Designing a minibinder against a DUF317 protein

The target, a DUF317 domain-containing protein from Actinomadura bangladeshensis: MQADRTWVVPQGDPAAVMDAVLRTLAALNWKDVTRQGWTVHARTGSRLAFRLWGAYLAPGRRRFPVRTTVSVASSPSGPAVTMSVAGDEGWYAVRLPIVDRLLAEAATTLHTALENATIHTANDTGY

The starting binder, a miniprotein of 93 residues: NIIIIIIIIIIIIFNRRITRKIEEFVNKYDKLEEKLLEELRRKRDRLSEEEYKREKEKIDEIIEKIEDKYVEEGMKLNQQLIKEIQFLIDLLR

Predicted starting complex, target first:
Amino acid sequence: MQADRTWVVPQGDPAAVMDAVLRTLAALNWKDVTRQGWTVHARTGSRLAFRLWGAYLAPGRRRFPVRTTVSVASSPSGPAVTMSVAGDEGWYAVRLPIVDRLLAEAATTLHTALENATIHTANDTGY
Amino acid sequence: NIIIIIIIIIIIIFNRRITRKIEEFVNKYDKLEEKLLEELRRKRDRLSEEEYKREKEKIDEIIEKIEDKYVEEGMKLNQQLIKEIQFLIDLLR
């Protein structure tokens, strides 16, 4: 189960784009943030809360566990950012339509924040 | 109607109490997990790639065991909350 997003930051600086990614993940309180070159891994939510109360009760739903991988690569039009978001339930995962919705919502939230932050790096470095 | 207003207030207070207990329990576990991961992160500079992988595996195993313990305690918390709801229902009758 995975949601992917890709966008380009025209005339952006790859290092500045990566810094914006890291700052955004920190601002959104993502945890276990690890950078390996031009790829960042992070997690959010609580597997405990989701195991105890699931997707149907608010305490579990609000803390749906998600992991992300964000990569920055060169492209002819500028740095390309690829974001992948997947459920982080571990060995206790159950496929349900409500879980797919929670994943899509998490992906949209992260995508919007990352896109806004990375686009603003282009404004800071150029016209 | 005064009786309806009092019932609504009791429901609101009870919901806040339950929510607070659940949040406190989850936050306690999440902070413990975060502390273990932070300790590993502080060691990163002193470890080779192989040593880091081994320490990460140890920490993940510890976190898994702690999570399982907290699941057991969380089930007890759920049972306690159900009893409190039953008691409240009896009081409002």
């Amino acid at each position: 189960m995975q949601a992917d997003r890709t966008w380009v930051v025209p005339q952006g600086d790859p290092a500045a784009v990566m810094d914006a990614v890291l700052r955004t993940l920190a601002a959104l309180n993502w945890k276990d943030v690890t950078r390996q070159g031009w790829t960042v891994h992070a997690r959010t939510g609580s597997r405990l809360a989701f195991r105890l109360w699931g997707a149907y009760l608010a305490p579990g739903r609000r803390r749906f566990p998600v992991r992300t991988t964000v990569s920055v690569a060169s492209s002819p039009s500028g740095p390309a950012v690829t974001m992948s978001v997947a459920g982080d339930e571990g060995w206790y995962a159950v496929r349900l339509p409500i879980v797919d919705r929670l994943l899509a919502e998490a992906a949209t939230t992260l995508h919007t924040a990352l896109e806004n932050a990375t686009i603003h790096t282009a404004n800071d470095t150029g016209y | 109607n005064i009786i309806i207003i009092i019932i609504i207030i009791i429901i609101i207070i009870f919901n806040r109490r339950i929510t607070r207990k659940i949040e406190e329990f989850v936050n306690k576990y999440d902070k413990l997990e975060e502390k273990l991961l932070e300790e590993l992160r502080r060691k990163r500079d002193r470890l080779s790639e192989e040593e880091y992988k081994r320490e990460k595996e140890k920490i993940d195993e510890i976190i898994e065991k702690i999570e399982d313990k907290y699941v057991e305690e969380g089930m007890k918390l759920n049972q306690q909350l159900i009893k409190e709801i039953q008691f409240l229902i009896d009081l409002l009758r």

The site on the target combines a hydrophobic helical patch (Leu48, Ala49, Leu52 and Trp53) with several arginines (Arg43, Arg47, Arg51 and Arg63). Lys31, Asp32, Gln36 and Ser46 lie on neighbouring loops and strands. The binder faces this surface with two helices, the first contributing residues such as Ile22 and Asp30, the second residues such as Glu67 and Val71.

All structures and binding effects here are predicted by computation, and none is measured. Each variant is compared with the parent sequence, the best design so far, which is initially the starting binder. Substitutions are always in the binder, and the residues they contact belong to the target.

Q: What happens with phenylalanine in place of Leu37, lysine in place of Glu67 and phenylalanine in place of Tyr70? Leu37 rests against target Asp32, Glu67 forms a salt bridge with Arg51, and Tyr70 lies on Leu48.

A: The variant comes out behind in the prediction, with no reliable placement on the target. Lysine would bring a positive charge toward target Arg51, a plausible cause, though the three effects cannot be separated.

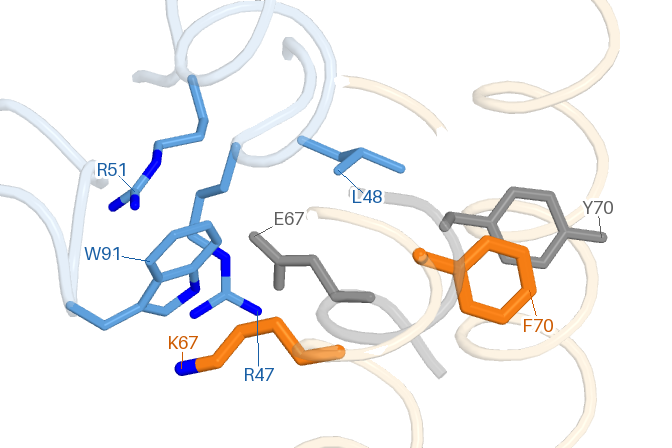
Lys67 and Phe70 near target Arg47, Leu48 and Arg51, with old side chains gray, new ones orange and target residues blue. Each close-up shows one of several predicted models, with close polar atoms joined by dashes; the discussion ignores those that don't recur across predictions.

Q: How does the binder fare with serine in place of Asn27 and alanine in place of Asn78? Asn27 hydrogen-bonds to target Arg63, while Asn78 touches Trp53 and hydrogen-bonds to it.

A: The pair is predicted to be tolerated, without any gain, so the parent sequence stays. The modelled complex is uncertain, but the result suggests that neither amide contributes much.

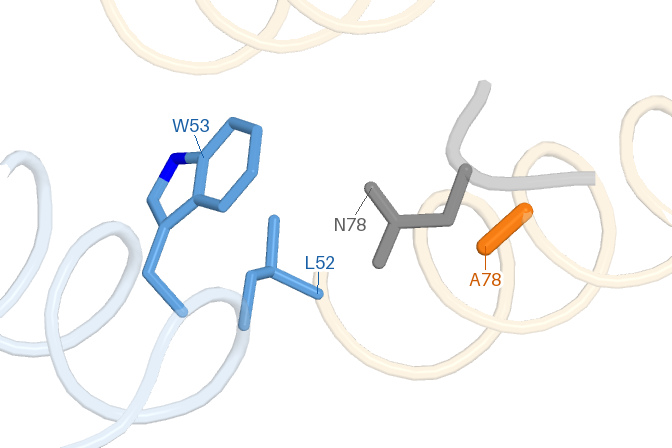
Alanine in place of Asn78, with target Leu52 and Trp53.

Q: Consider lysine in place of Glu23, alanine in place of Asn27 and leucine in place of Glu64. Glu23 pairs with target Arg62 and Arg63, Asn27 bonds to Arg63, and Glu64 grazes Trp91. What follows?

A: Predicted binding is about level, and nothing is adopted. The new contacts cannot be read with confidence. Since even a charge reversal at position 23 passes in this combination, its salt bridges may be worth little, as is common for pairs exposed to water.

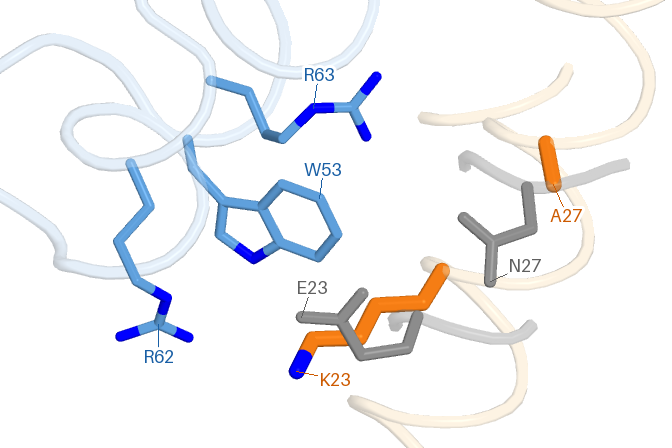
Lys23 and Ala27, with target Trp53, Arg62 and Arg63.

Q: What about isoleucine in place of Tyr29, threonine in place of Leu37 and methionine in place of Tyr70? Both tyrosines lie against target Leu48, and Leu37 meets Asp32.

A: Together they are predicted to be damaging, and the binder's position is unresolved. Removing both rings may leave target Leu48 poorly covered. Isoleucine and threonine also branch close to the backbone, which suits a helix less well than leucine's shape does.

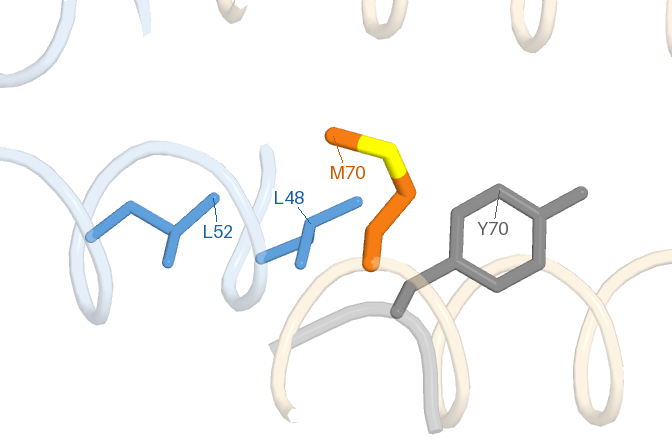
Methionine in place of Tyr70, with target Leu48 and Leu52.

Q: Asn27 hydrogen-bonds to target Arg63, and Glu64 only brushes Trp91. What is the effect of arginine in place of Asn27 and aspartate in place of Glu64?

A: The prediction hardly moves, and the parent sequence stands. No dependable structure emerges. Position 27 has now taken serine, alanine and arginine without evident cost, so it probably matters little.

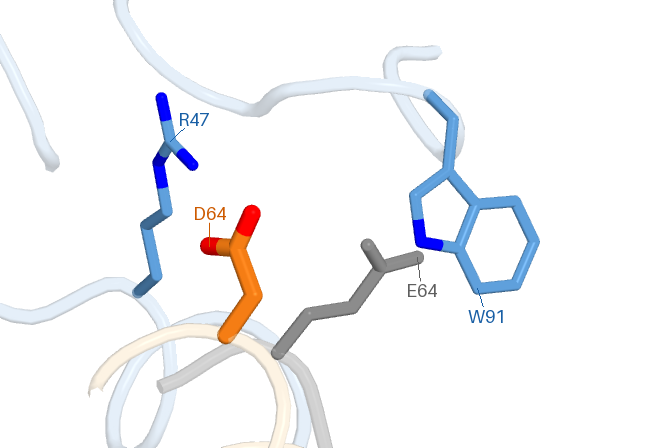
Aspartate in place of Glu64, with target Arg47 and Trp91.

Q: What does tyrosine in place of Glu64 do alone, given the glutamate's marginal contact with target Trp91?

A: It is predicted to be neutral and is not kept. The ring settles against target Arg47, and binder Val26 gains Leu48. However, binder Ile22 leaves Pro59, while Glu23 and Val26 lose Arg63. The gains and losses may simply cancel.

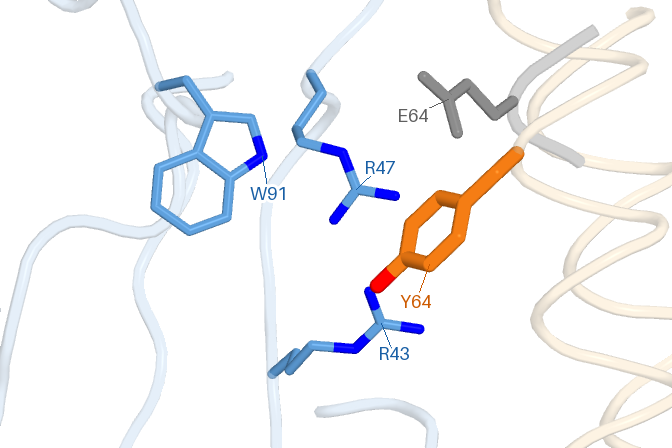
Tyrosine in place of Glu64, with target Arg43, Arg47 and Trp91.

Q: Val26 nestles against target Ala49, Trp53 and Arg63, and Val71 against Arg51. What comes of glutamate in place of Val26 and glutamate in place of Val71?

A: This variant falls behind in the prediction and has no trustworthy binding geometry. Nearby arginines make acids look attractive, but these valines make nonpolar contacts. Burying a carboxylate probably costs more in lost hydration than a salt bridge could repay.

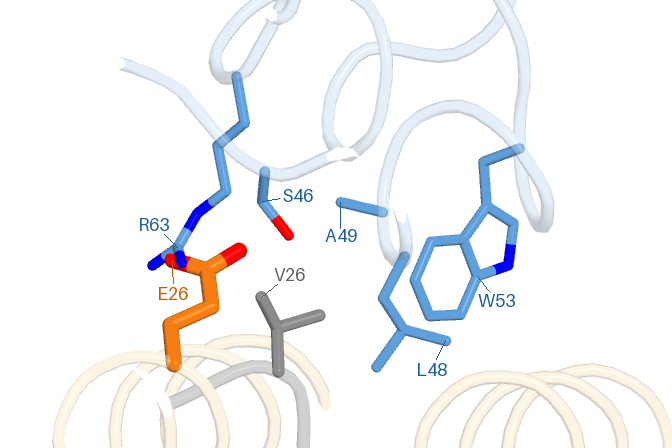
Glu26 laid onto the earlier design's pose, with target Ala49, Trp53 and Arg63.

Q: Take isoleucine in place of Phe25, methionine in place of Glu67 and arginine in place of Tyr70. Phe25 covers target Leu48 and Leu52, Glu67 pairs with Arg51, and Tyr70 touches Leu48. How does this compare?

A: The combination is predicted to be damaging, and the docking is uncertain. It removes rings from the leucine patch and swaps a negative charge for a positive one near the target's arginines. Either could account for the loss.

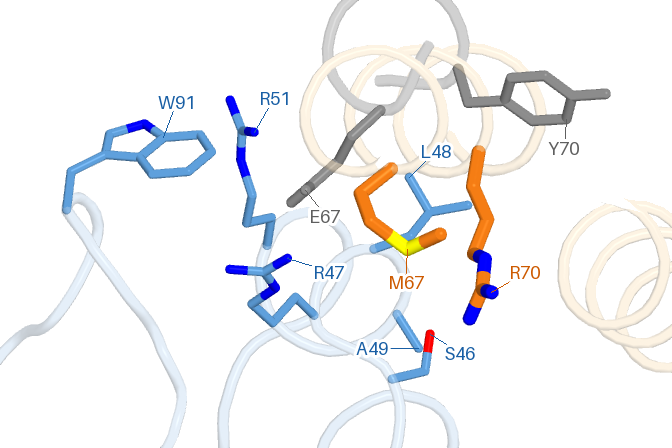
Met67 and Arg70 laid onto the earlier design's pose, with target Arg47, Leu48 and Arg51.

Q: What results from leucine in place of Tyr29, arginine in place of Asp30 and phenylalanine in place of Leu37? Tyr29 contacts target Leu48, Asp30 hydrogen-bonds to Ser46 and pairs with Arg63, and Leu37 contacts Asp32.

A: The parent sequence stays ahead in the prediction. The variant cannot be placed reliably, but Arg30 is a reasonable suspect, since it removes a hydrogen-bond acceptor for target Ser46 and could repel Arg63.

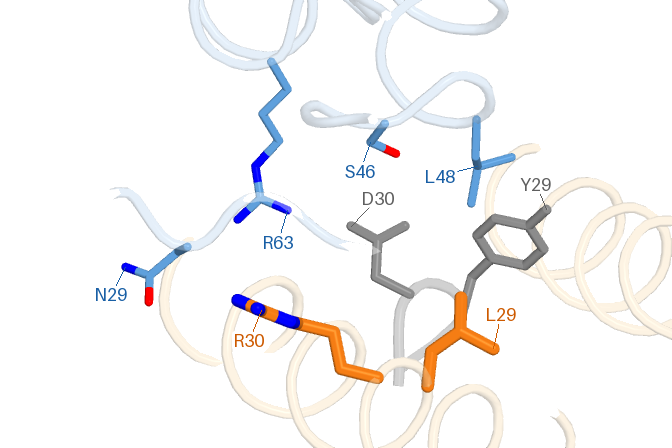
Arg30 and Leu29 laid onto the earlier design's pose, with target Ser46, Leu48 and Arg63.

Q: Val26 sits on target Ala49, Trp53 and Arg63, and Tyr29 on Leu48. How do alanine in place of Val26 and serine in place of Tyr29 perform?

A: They come out behind in the prediction, without a well-defined complex. Shrinking side chains on adjacent helical turns likely leaves a gap over the target's hydrophobic patch.

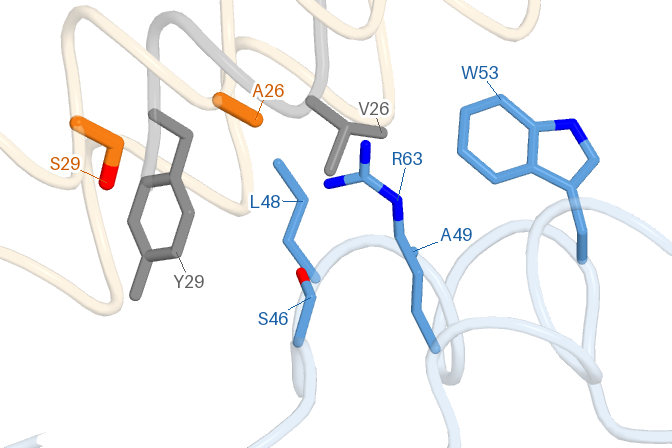
Ala26 and Ser29 laid onto the earlier design's pose, with target Leu48, Ala49 and Trp53.

Q: Suppose the binder has histidine in place of Tyr29, arginine in place of Lys56 and asparagine in place of Asp68. Tyr29 lies on target Leu48, Lys56 just reaches Asp32, and Asp68 forms a salt bridge with Arg51. What is the outcome?

A: The set is predicted to be advantageous and becomes the parent sequence. His29 keeps a ring on target Leu48, Asn68 hydrogen-bonds to Arg51, and Arg56 forms a salt bridge with Asp32, although it approaches the like-charged Arg43.

The first helix also adjusts. Ile22 trades target Pro59 for Leu52, Glu23 trades Arg62 for Trp53, and Val26 gains Leu48 as Phe25 loses it. Arginine's longer reach toward Asp32 may help, but no single substitution can be credited.

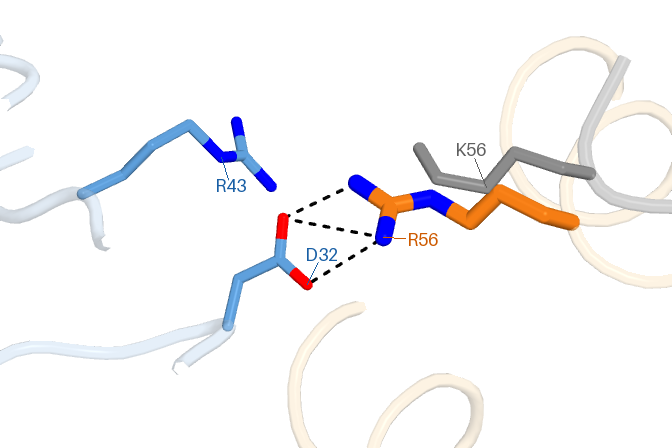
Arginine in place of Lys56, with target Asp32 and Arg43.

Q: Asp60 has no stable partner on the target, and Asn68 hydrogen-bonds to Arg51. What happens with phenylalanine in place of Asp60 and aspartate in place of Asn68?

A: The variant comes out ahead in the prediction, and both substitutions are carried forward. Phe60 lies against target Arg43, Asp68 restores the salt bridge with Arg51, and binder Glu64 now pairs with Arg47. Aromatic faces and carboxylates both suit arginine, so either substitution might contribute.

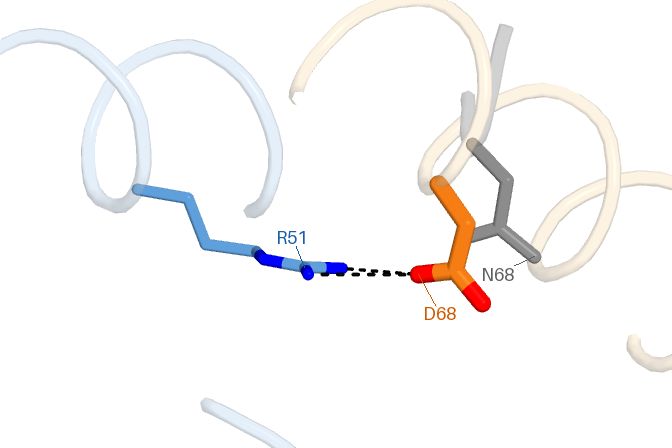
Aspartate in place of Asn68, with target Arg51.

Q: What follows from tyrosine in place of Glu23, lysine in place of Arg56 and tyrosine in place of Glu67? Glu23 touches target Trp53 and pairs with Arg63, and Arg56 pairs with Asp32 near Arg43. Glu67 lies along Arg47, Leu48 and Arg51, with a salt bridge to Arg51 and a hydrogen bond to Tyr92.

A: These are predicted to be severely damaging, and no credible arrangement of the complex remains. Losing Glu67 is a likely contributor, because it combines packing with charge pairing, and every variant replacing it has fallen behind. It is never changed alone, however, and the other substitutions may share the blame.

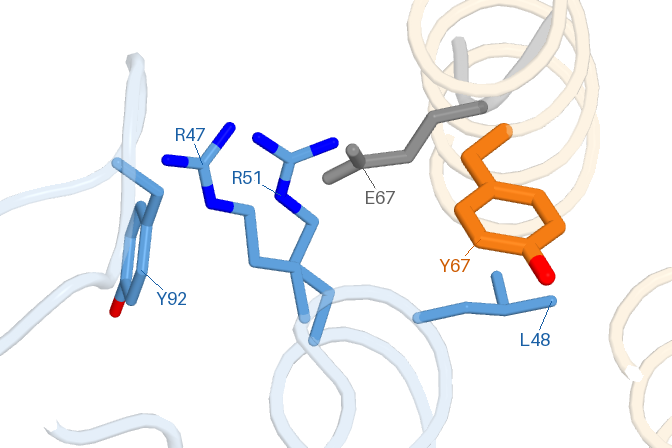
Tyrosine in place of Glu67, with target Arg47, Leu48, Arg51 and Tyr92.

Q: Ile22 rests on target Leu52 and Trp53. What does phenylalanine in place of Ile22 do?

A: It comes out far ahead in the prediction and joins the parent sequence. Phe22 touches the same target residues, while binder Phe25 gains Leu52 and Val26 loses Trp53. The broad ring probably covers the leucine and tryptophan more fully than isoleucine can. As the only substitution, it earns the credit.

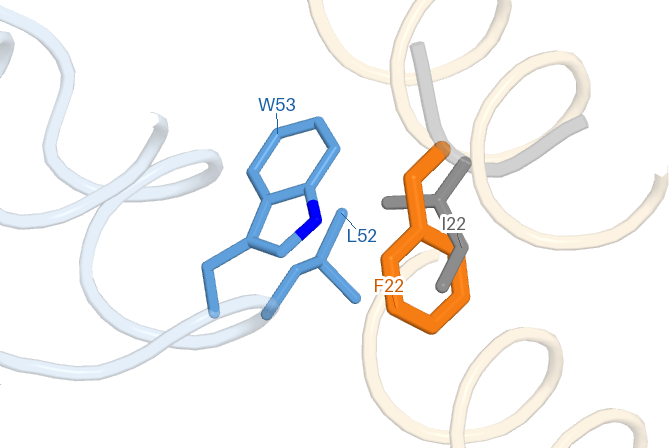
Phenylalanine in place of Ile22, with target Leu52 and Trp53.

Q: Thr19 skims target Trp53, and Leu88 makes no lasting target contact. How do isoleucine in place of Thr19 and aspartate in place of Leu88 fare?

A: The pair is predicted to be damaging. Ile19 still only skims the tryptophan, and Asp88 finds no partner, so the contacts offer no explanation.

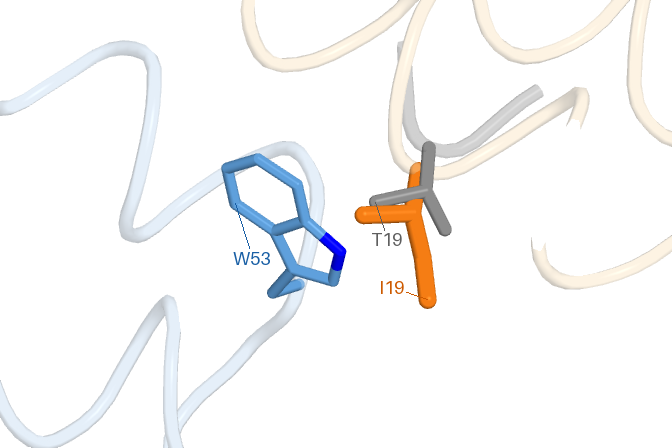
Isoleucine in place of Thr19, with target Trp53.

Q: Phe60 lies against target Arg43, and Asp68 pairs with Arg51. What changes with asparagine in place of Phe60 and asparagine in place of Asp68?

A: Both are predicted to be tolerated, with no gain, and the parent sequence is retained. Asn60 makes no steady contact, and Asn68 hydrogen-bonds to target Arg51. Binder Asp30, Glu49 and Glu64 lose their links to Ser46, Gln36 and Arg47, respectively.

Thus neither the ring at 60 nor the charge at 68 seems essential. The earlier gain at these positions may have come partly from removing Asp60, though no variant tests that alone.

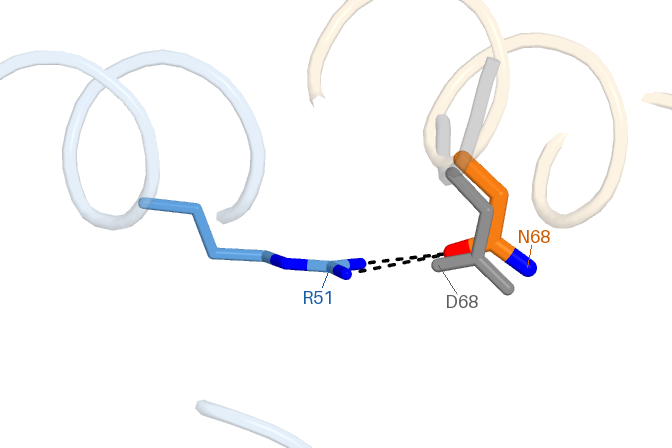
Asparagine in place of Asp68, with target Arg51.

Q: What is the effect of tyrosine in place of Val26, lysine in place of Glu49 and tyrosine in place of Phe60? Val26 meets target Leu48 and Ala49, Glu49 hydrogen-bonds to Gln36, and Phe60 touches Arg43.

A: The variant comes out behind in the prediction. Tyr26 spreads across target Ser46, Ala49, Trp53 and Arg63, Lys49 has no steady partner, and Tyr60 moves to Asp32, touching it and hydrogen-bonding to it. Binder Asp30 loses Ser46, and Glu33 loses its salt bridge with Arg43. Tyrosine may be too large at position 26, reaching more residues while disturbing its neighbours, but its effect is not isolated.

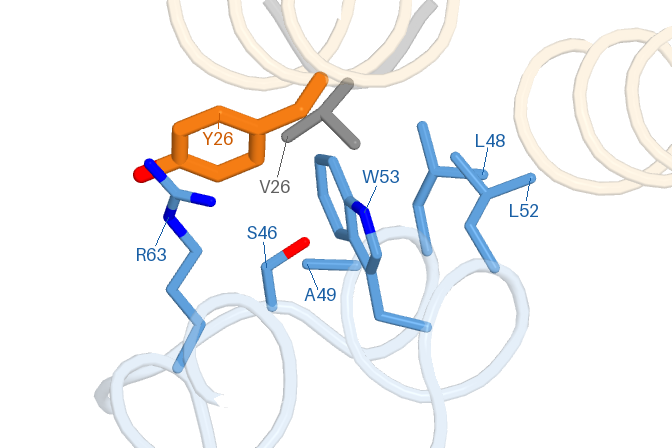
Tyrosine in place of Val26, with target Ser46, Ala49, Trp53 and Arg63.

Q: Consider isoleucine in place of Phe22, valine in place of Glu64 and alanine in place of Val71. Phe22 covers target Leu52 and Trp53, Glu64 pairs with Arg47, and Val71 touches Arg51. How does the design respond?

A: The changes are predicted to be damaging. Ile22 and Ala71 keep the same partners, but Val64 has none. Binder Phe25 loses target Leu52, Glu67 stops packing against Arg51, and Val26 regains Trp53. Giving up the ring at 22 probably explains much of the loss, considering its large effect alone.

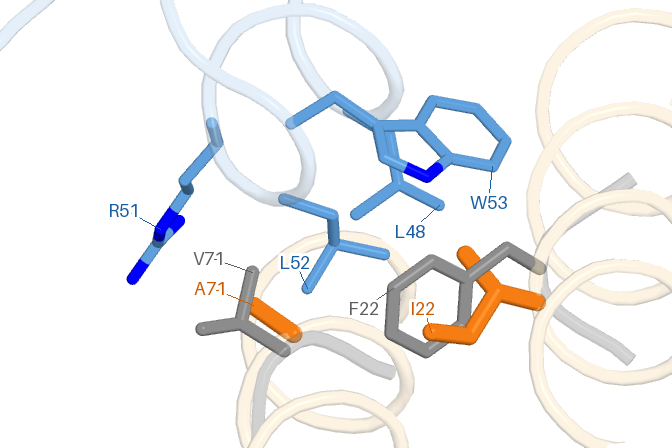
Ile22 and Ala71, with target Arg51, Leu52 and Trp53.

Q: What does isoleucine in place of Thr19 do by itself, where the threonine only grazes target Trp53?

A: It falls behind the parent sequence in the prediction. The contact remains marginal, and the structure shows no clear cause. This substitution could therefore account for the earlier loss without any contribution from Asp88.

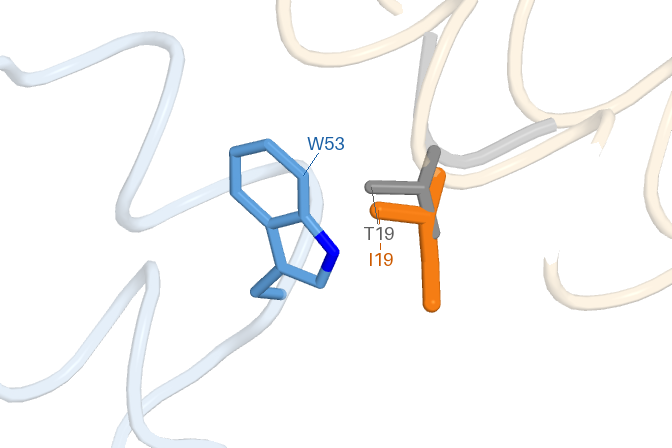
Isoleucine in place of Thr19, beside target Trp53.

The best design overall: NIIIIIIIIIIIIFNRRITRKFEEFVNKHDKLEEKLLEELRRKRDRLSEEEYKREREKIFEIIEKIEDKYVEEGMKLNQQLIKEIQFLIDLLR

It differs from the starting binder by Phe22, His29, Arg56 and Phe60. It comes out far ahead of the start in the prediction, and its modelled interface is confident.

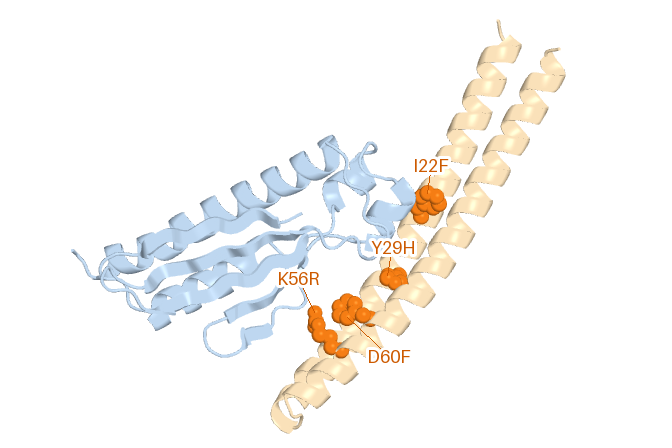
The whole final complex, with the target pale blue, the binder pale orange and side chains that differ from the start as orange spheres.

The predictions favor close nonpolar coverage of the target's helical patch. The clearest preference is for phenylalanine at binder position 22, over target Leu52 and Trp53, with Phe25 beside it on Leu52. Binder Val26 sits on target Leu48 and Ala49, and variants making it smaller, larger or charged all fall behind. Rings at binder positions 29 and 70 cover target Leu48, although that evidence comes from combined substitutions.

Around the patch, the predictions favor keeping binder Glu67 and Val71 against target Arg51, an aspartate or asparagine at 68, and Asp30 near target Ser46. Binder Arg56 and Leu37 meet target Asp32, and Glu33 pairs with target Lys31 and Arg43. Binder positions 27 and 64 appear permissive, and 60 accepts phenylalanine or asparagine. The changes they disfavor include isoleucine at 19 and, with less certainty, acids at the nonpolar contacts, loss of rings over the leucines, and positive charges at 30, 67 or 70, close to the target's arginines.